# Antibody Fv variants against 6-carboxy-5,6,7,8-tetrahydropterin synthase

## The starting design and its site

The starting design was an antibody Fv modelled against 6-carboxy-5,6,7,8-tetrahydropterin synthase. Every structure and outcome here was computed, and none was measured. Numbering is sequential along each chain.

Target: MRARIIKDFRFEAAQTLPNLPGDHKCTKMHGHSFKVEIAVEGEVNPQIGWVYDHAEISRAMKPIMDRLDHSYLNEIEGLENPTIEYMAAWLWKKLAPQLPGLCEIVIHETPNARCVFRGEL

Starting design: VH: EVQLVQSGAEVKKPGSSVKVSCKASGGTFRLDGYSWVRQAPGQGLEWMGAIRPWNRTINYAQKFQGRVTITADESTSTAYMELSSLRSEDTAVYYCARAEILSHYFAYWGQGTLVTVSS VL: NFMLTQPHSVSESPGKTVTISCTRSSGSIRRRYVQWYQQRPGSAPTTVIYEDNQRPSGVPDRFSGSIDSSSNSASLTISGLKTEDEADYYCQSYDVRGKVSVFGGGTKLTVL

In silico complex, binder last:
Amino acid sequence: MRARIIKDFRFEAAQTLPNLPGDHKCTKMHGHSFKVEIAVEGEVNPQIGWVYDHAEISRAMKPIMDRLDHSYLNEIEGLENPTIEYMAAWLWKKLAPQLPGLCEIVIHETPNARCVFRGEL
Amino acid sequence: EVQLVQSGAEVKKPGSSVKVSCKASGGTFRLDGYSWVRQAPGQGLEWMGAIRPWNRTINYAQKFQGRVTITADESTSTAYMELSSLRSEDTAVYYCARAEILSHYFAYWGQGTLVTVSS
Amino acid sequence: NFMLTQPHSVSESPGKTVTISCTRSSGSIRRRYVQWYQQRPGSAPTTVIYEDNQRPSGVPDRFSGSIDSSSNSASLTISGLKTEDEADYYCQSYDVRGKVSVFGGGTKLTVL
């Protein structure tokens, strides 16, 4: 039996998208409420009944969320151009060594816009 | 596997220029950053500048601004560093170093290229 | 703009533990990653610690990195010291605003 479990995280941060054309509104500092979904998939353990311990996902994410929340993203190493595509790749690089079965990261910039990343660089 | 292979040693006269190449194999050339780091005899490591080929982002250390030119050729997966107006104090081993996308640590280093500047 | 200051040299006996410091001159070291590189004589540097405390594949777990916010410093700790650990060690950090990498002056480790 295979399943995918997903855990949600939220943070508030400011950003500038410096590589857009100069008349684009996102070249000025602005903020978002970001939603991050971390998906882990695999075989359901027949004794325990889960794919992976949810607490271990939270443990891996906590130092990352502490750094992202209430920050100016452009000051974070690796997020100097903090598009949701690059944020997803950046998260993947930090989580993949820790989370066996990591299969998908989703980042919502607004309720209507998201990036889905599956570890393909 | 990732490898960085640099061009061979050079002997140059003061006032001339040198261009060192760094051919990358393995990985994705255009997505990573390529830095040039030099080391004078008996001295420490000194960062000179870097390029990220995919968006053509180039940064130079202020000490070398105006004398160093860093370029990349995606078709050959080769980064280049050219240092002009050479002086005897530019005698050093010149390394290329590769940082993965979205990071600033040098995961891979070339073997180094000795440049000797003498009259 | 900041500097990273390392001791010029350290020495210790085989089997013992050595710690090499890297002190940041301005701005909080806690908010920036520190890398450590090993350079044996005549060789290119290799990475032994990245992003404060991460080991690349193939680096023994007797190498560890840590951050001390109170002294604004990073440390490379080598336990179970071996003669093959004799090398120069460099710390490095990135200046996000200046868009440049900064190296420490280097520390020569002698194993006696």

CDR-H3 placed VH Leu102 against target Gly78, Tyr86, Ala89 and Trp90. VH His104 lay against target Glu77 and hydrogen-bonded to Glu80, the backbone of VH Ile101 bonded to target Lys93, and VH Trp54 of CDR-H2 rested on target Tyr86.

VL faced a charged surface. VL Arg31, Arg32 and Tyr33 of CDR-L1 together reached target Arg67, Glu75, Glu77 and Lys94. VL Glu51 formed a salt bridge with target Lys94, and VL Val96 sat against target Glu75.

## The Tyr86 patch and the acidic stretch

Round 1 combined VH Trp54His with VL Arg32Lys. The tryptophan had rested on target Tyr86, while the arginine had bonded to the backbone of target Glu75, leaned on Glu77 and stood near Arg67. Relative to the starting design, predicted affinity was raised, and the pair became the running best. Both new side chains only grazed the target, and VL Arg31 lost its backbone hydrogen bond to target Arg67. Less repulsion from Arg67 may have helped, but neither change was tested alone.

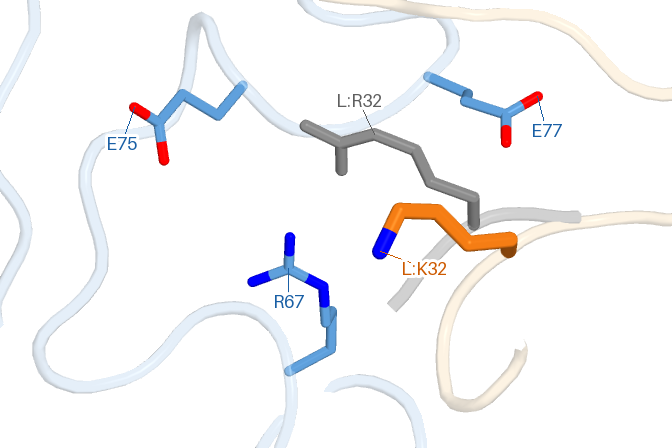
VL Arg32Lys, with the old side chain gray, the new one orange, and target Arg67, Glu75 and Glu77 blue. These views use one predicted model apiece and draw its polar contacts as dashes; a bond that most other predictions lack is treated as absent in the text.

Round 2 made VH Leu102Tyr, replacing the leucine nestled among target Gly78, Tyr86, Ala89 and Trp90. The likely effect was that binding got much weaker, so the leucine stayed. The variant could not be placed reliably. A longer, rigid side chain with a polar tip probably did not fit this largely nonpolar patch.

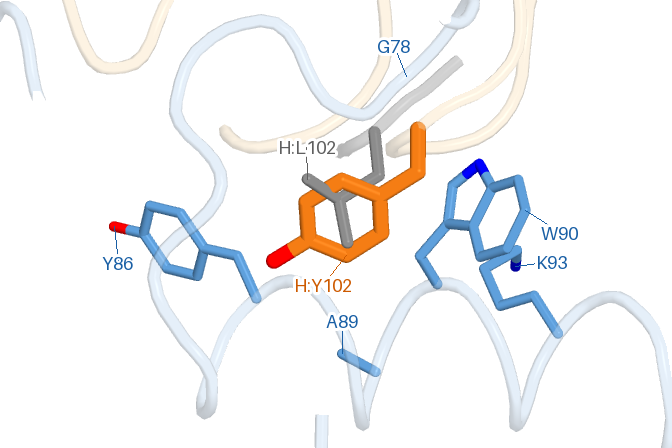
VH Leu102Tyr with target Gly78, Tyr86, Ala89, Trp90 and Lys93.

In round 3, VL Arg97Asn replaced a CDR-L3 arginine that formed a salt bridge with target Glu75. The change was evaluated for its effect on binding, and the computed call was strongly unfavorable. No dependable pose emerged. Asparagine, being short and neutral, presumably could not stand in for a long, positive side chain beside this acidic stretch.

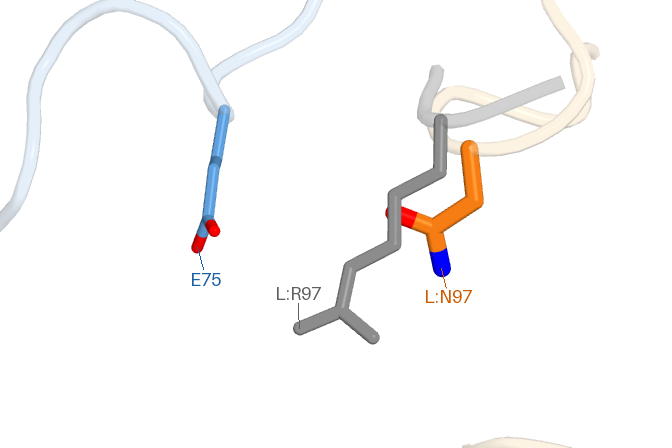
VL Arg97Asn laid onto the earlier design's pose, with target Glu75.

Round 4 tried VL Tyr33Arg. The tyrosine lay against target Glu77 and Lys94, hydrogen-bonding to the former through its backbone and to the latter through its side chain. As far as predicted binding went, the change was highly detrimental, and the binder's placement was uncertain. Arginine might have suited Glu77, but it removed the ring and probably brought positive charge close to Lys94.

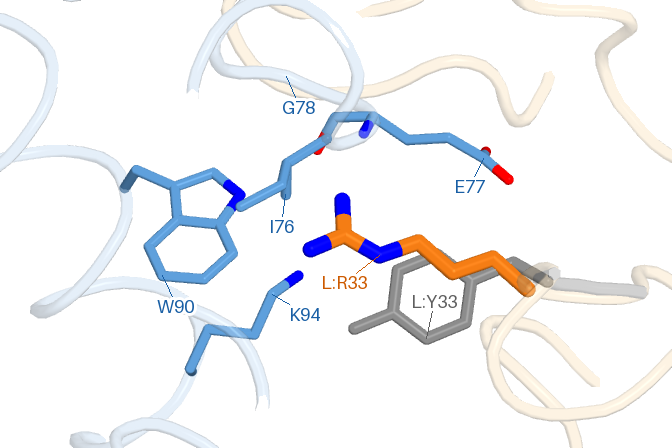
VL Tyr33Arg laid onto the earlier design's pose, with target Ile76, Glu77, Gly78, Trp90 and Lys94.

## Around target Lys93 and Lys94

Round 5 made VH Ser103Gln in CDR-H3, where the serine only brushed target Gly78 and Lys93. Relative to the running best, predicted affinity was neither clearly raised nor lowered, and the change was not kept. The glutamine settled against Lys93, while VH Ile101 lost its backbone hydrogen bond to that lysine. The gain and the loss may have cancelled.

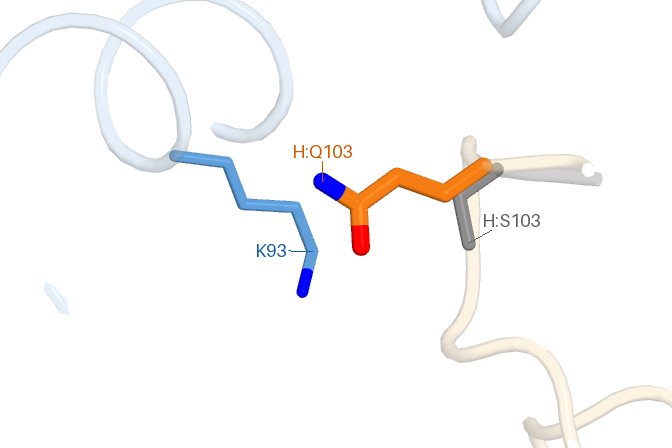
VH Ser103Gln with target Lys93.

Round 6 paired VH Glu100Val with VL Val96Ala. The CDR-H3 glutamate had formed a salt bridge with target Lys93, and the CDR-L3 valine had rested on target Glu75 and Glu77. The expected effect was much weaker binding, and both changes were dropped. The complex could not be modelled with confidence. Losing the charge pair, shrinking the valine or both could have been responsible.

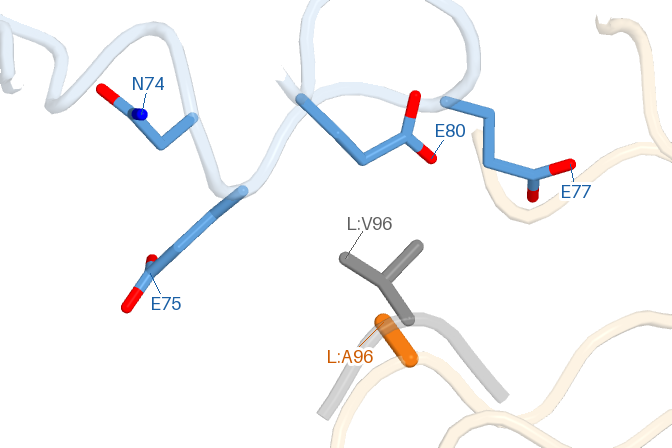
VL Val96Ala laid onto the earlier design's pose, with target Asn74, Glu75, Glu77 and Glu80.

Round 7 tried VL Tyr33Glu, again replacing the ring that engaged target Glu77 and Lys94. When its effect on binding was evaluated, the prediction was strongly unfavorable, with no trustworthy pose. Glutamate could in principle have paired with Lys94, but risked repelling Glu77. Since both charges fared badly here, the site seemed to prefer a neutral ring able to lie against both residues.

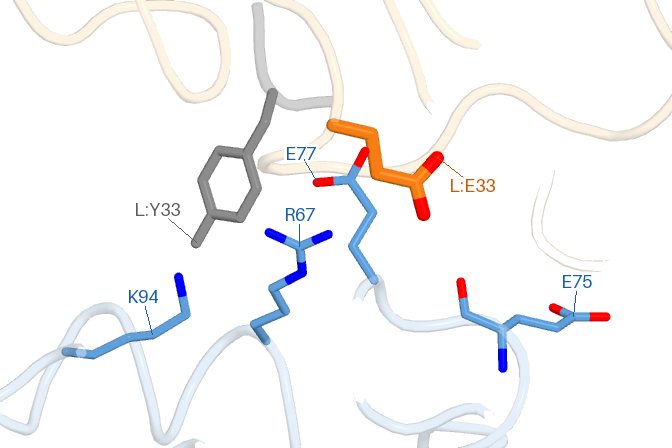
VL Tyr33Glu with target Arg67, Glu75, Glu77 and Lys94.

## CDR-L1 and CDR-L3

Round 8 made VL Arg30Tyr, at a CDR-L1 position with no persistent target contact. For modelled binding, the change was beneficial, and it joined the running best. The tyrosine made no lasting contact either, but neighboring VL Arg31 gained a hydrogen bond to the backbone of target Asp66. The benefit was probably indirect, through a shift in the loop or less positive charge near target Arg67.

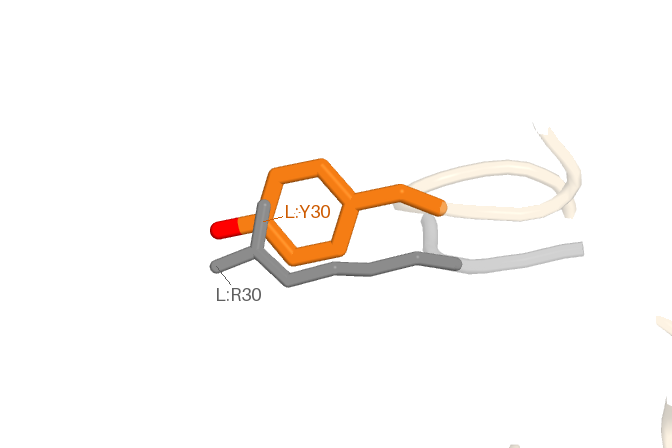
VL Arg30Tyr, with no target residue near enough to be drawn.

Round 9 considered VL Val96Lys, replacing the valine that sat on target Glu75 and Glu77. Relative to the running best, predicted affinity was sharply lowered, and no reliable pose was found. Although the charge complemented the glutamates, a long, flexible lysine may have fitted poorly where a compact, branched residue had been.

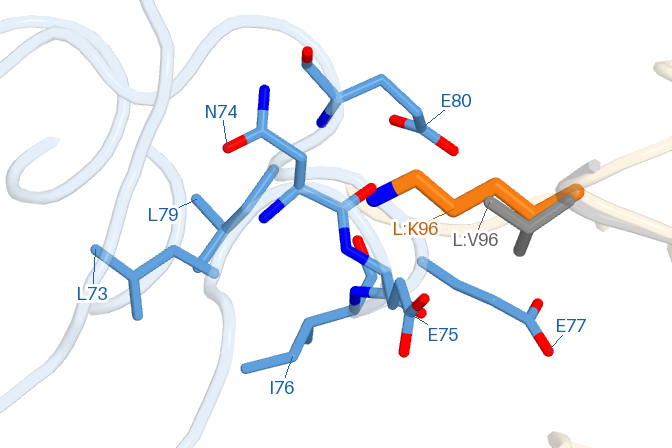
VL Val96Lys laid onto the earlier design's pose, with target residues including Asn74, Glu75, Glu77 and Glu80.

Round 10 combined VL Tyr94Asn with VL Val96Arg. The tyrosine had lightly touched target Glu77 and Glu80, beside the valine's contact with Glu75 and Glu77. The likely effect was that binding got much weaker, so neither was kept. VL Asn94 hydrogen-bonded to Glu77, VL Arg96 formed a salt bridge with Glu75, and VL Lys32 bonded to the Glu75 backbone. However, VL Arg97 lost its own bridge to Glu75, and VL Arg31 its bond to target Asp66. The new arginine may simply have displaced its neighbor, though the two changes were not separated.

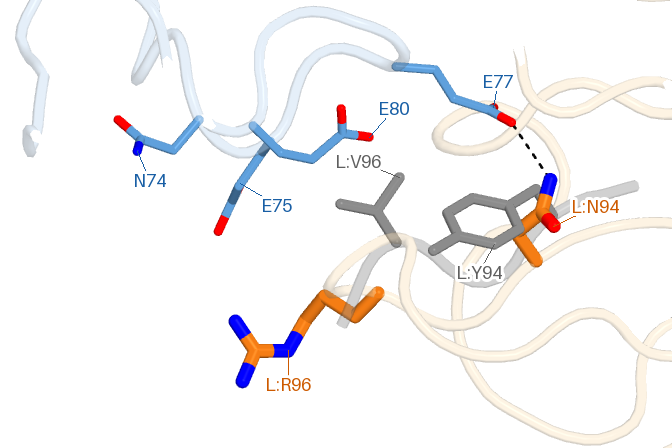
VL Val96Arg and VL Tyr94Asn with target Asn74, Glu75, Glu77 and Glu80.

## CDR-H3 and CDR-L3

Round 11 joined VH Glu100Asp to VL Arg97Gln, altering the salt-bridge partners of target Lys93 and Glu75, respectively. The pair was evaluated for binding, and the computed call was strongly unfavorable. The pose was too uncertain to read. Either the shorter acid or the missing positive charge could have contributed.

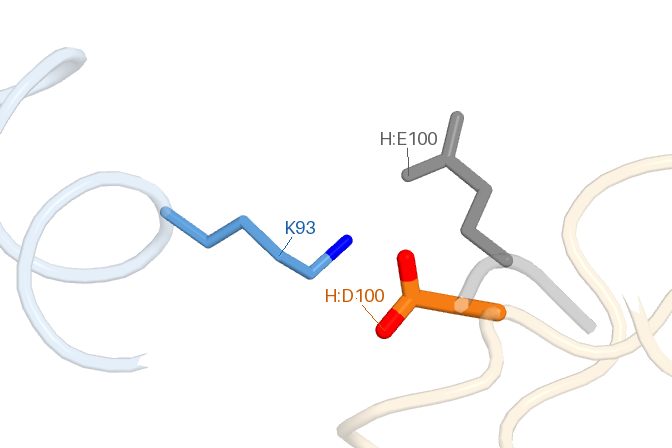
VH Glu100Asp laid onto the earlier design's pose, with target Lys93.

Round 12 made VH Glu100Asp alone, shortening the partner of target Lys93. As far as predicted binding went, this was detrimental, and the glutamate stayed. Aspartate still formed the salt bridge, so the contacts did not explain the loss, although shorter reach may have strained the pairing. The larger drop in round 11 suggested that VL Arg97Gln had carried a cost of its own.

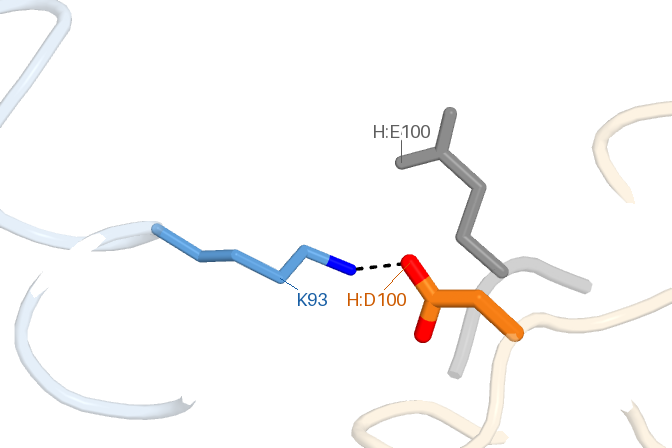
VH Glu100Asp with target Lys93.

Round 13 considered VL Val96Tyr, putting a ring where valine met target Glu75 and Glu77. Relative to the running best, computed affinity was greatly lowered. The tyrosine lay against target Asn74 and Glu75 and left Glu77. Elsewhere, VH His54 gained a hydrogen bond to target Tyr86, while VL Arg31 lost its bond to target Asp66. The added bulk may have shifted how the whole Fv sat.

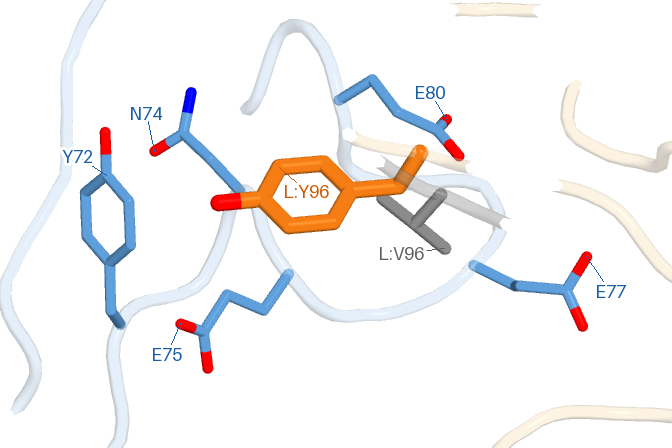
VL Val96Tyr with target Tyr72, Asn74, Glu75, Glu77 and Glu80.

Round 14 made VH Ile101Phe, at the residue whose backbone hydrogen-bonded to target Lys93. The expected effect was stronger binding, and the change was carried forward. The backbone bond disappeared, and the phenylalanine pressed against target Tyr86 and Leu121. Extending the nonpolar contact beside VH Leu102 probably outweighed the lost bond.

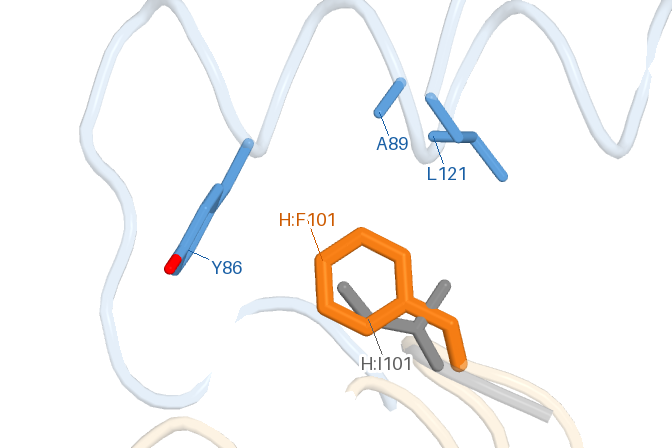
VH Ile101Phe with target Tyr86, Ala89 and Leu121.

## The whole interface

The best design overall carried VH Trp54His, VH Ile101Phe, VL Arg30Tyr and VL Arg32Lys. Its predicted binding was far better than that of the start, and its interface was modelled with moderate confidence.

Final design: VH: EVQLVQSGAEVKKPGSSVKVSCKASGGTFRLDGYSWVRQAPGQGLEWMGAIRPHNRTINYAQKFQGRVTITADESTSTAYMELSSLRSEDTAVYYCARAEFLSHYFAYWGQGTLVTVSS VL: NFMLTQPHSVSESPGKTVTISCTRSSGSIYRKYVQWYQQRPGSAPTTVIYEDNQRPSGVPDRFSGSIDSSSNSASLTISGLKTEDEADYYCQSYDVRGKVSVFGGGTKLTVL

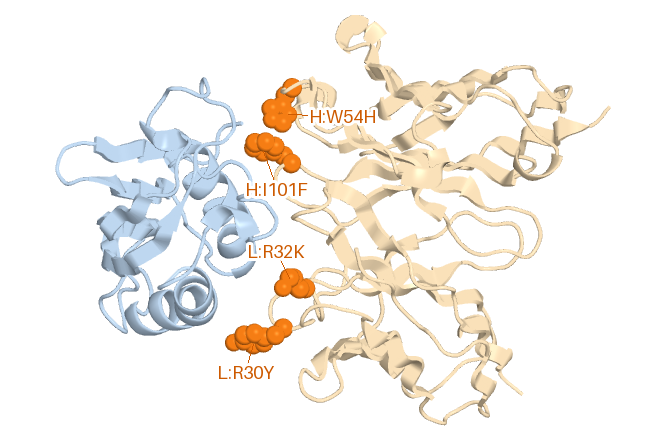
The final complex, with the target pale blue, the binder pale orange and the side chains that differ from the start as orange spheres.

The predictions favored a nonpolar CDR-H3 center on the patch around target Tyr86, with phenylalanine at VH 101 and leucine at VH 102. Polar partners surrounded it: VH Glu100 for target Lys93, VL Tyr33 for target Glu77 and Lys94, and the untested VH His104 and VL Glu51 for target Glu80 and Lys94, respectively. Beside target Glu75, they favored compact valine at VL 96 and arginine at VL 97, although that arginine's salt bridge was not evident in the final model. In CDR-L1, VL Arg31 met target Asp66 and Arg67, and tyrosine was preferred to arginine at VL 30. VH His54 and VL Lys32 were supported only as a pair.

The predictions argued against tyrosine at VH 102, a shorter acid at VH 100, either charge at VL 33, long or bulky side chains at VL 96 and neutral amides at VL 97. Even where the target was acidic, adding positive charge was no substitute for a side chain that fitted.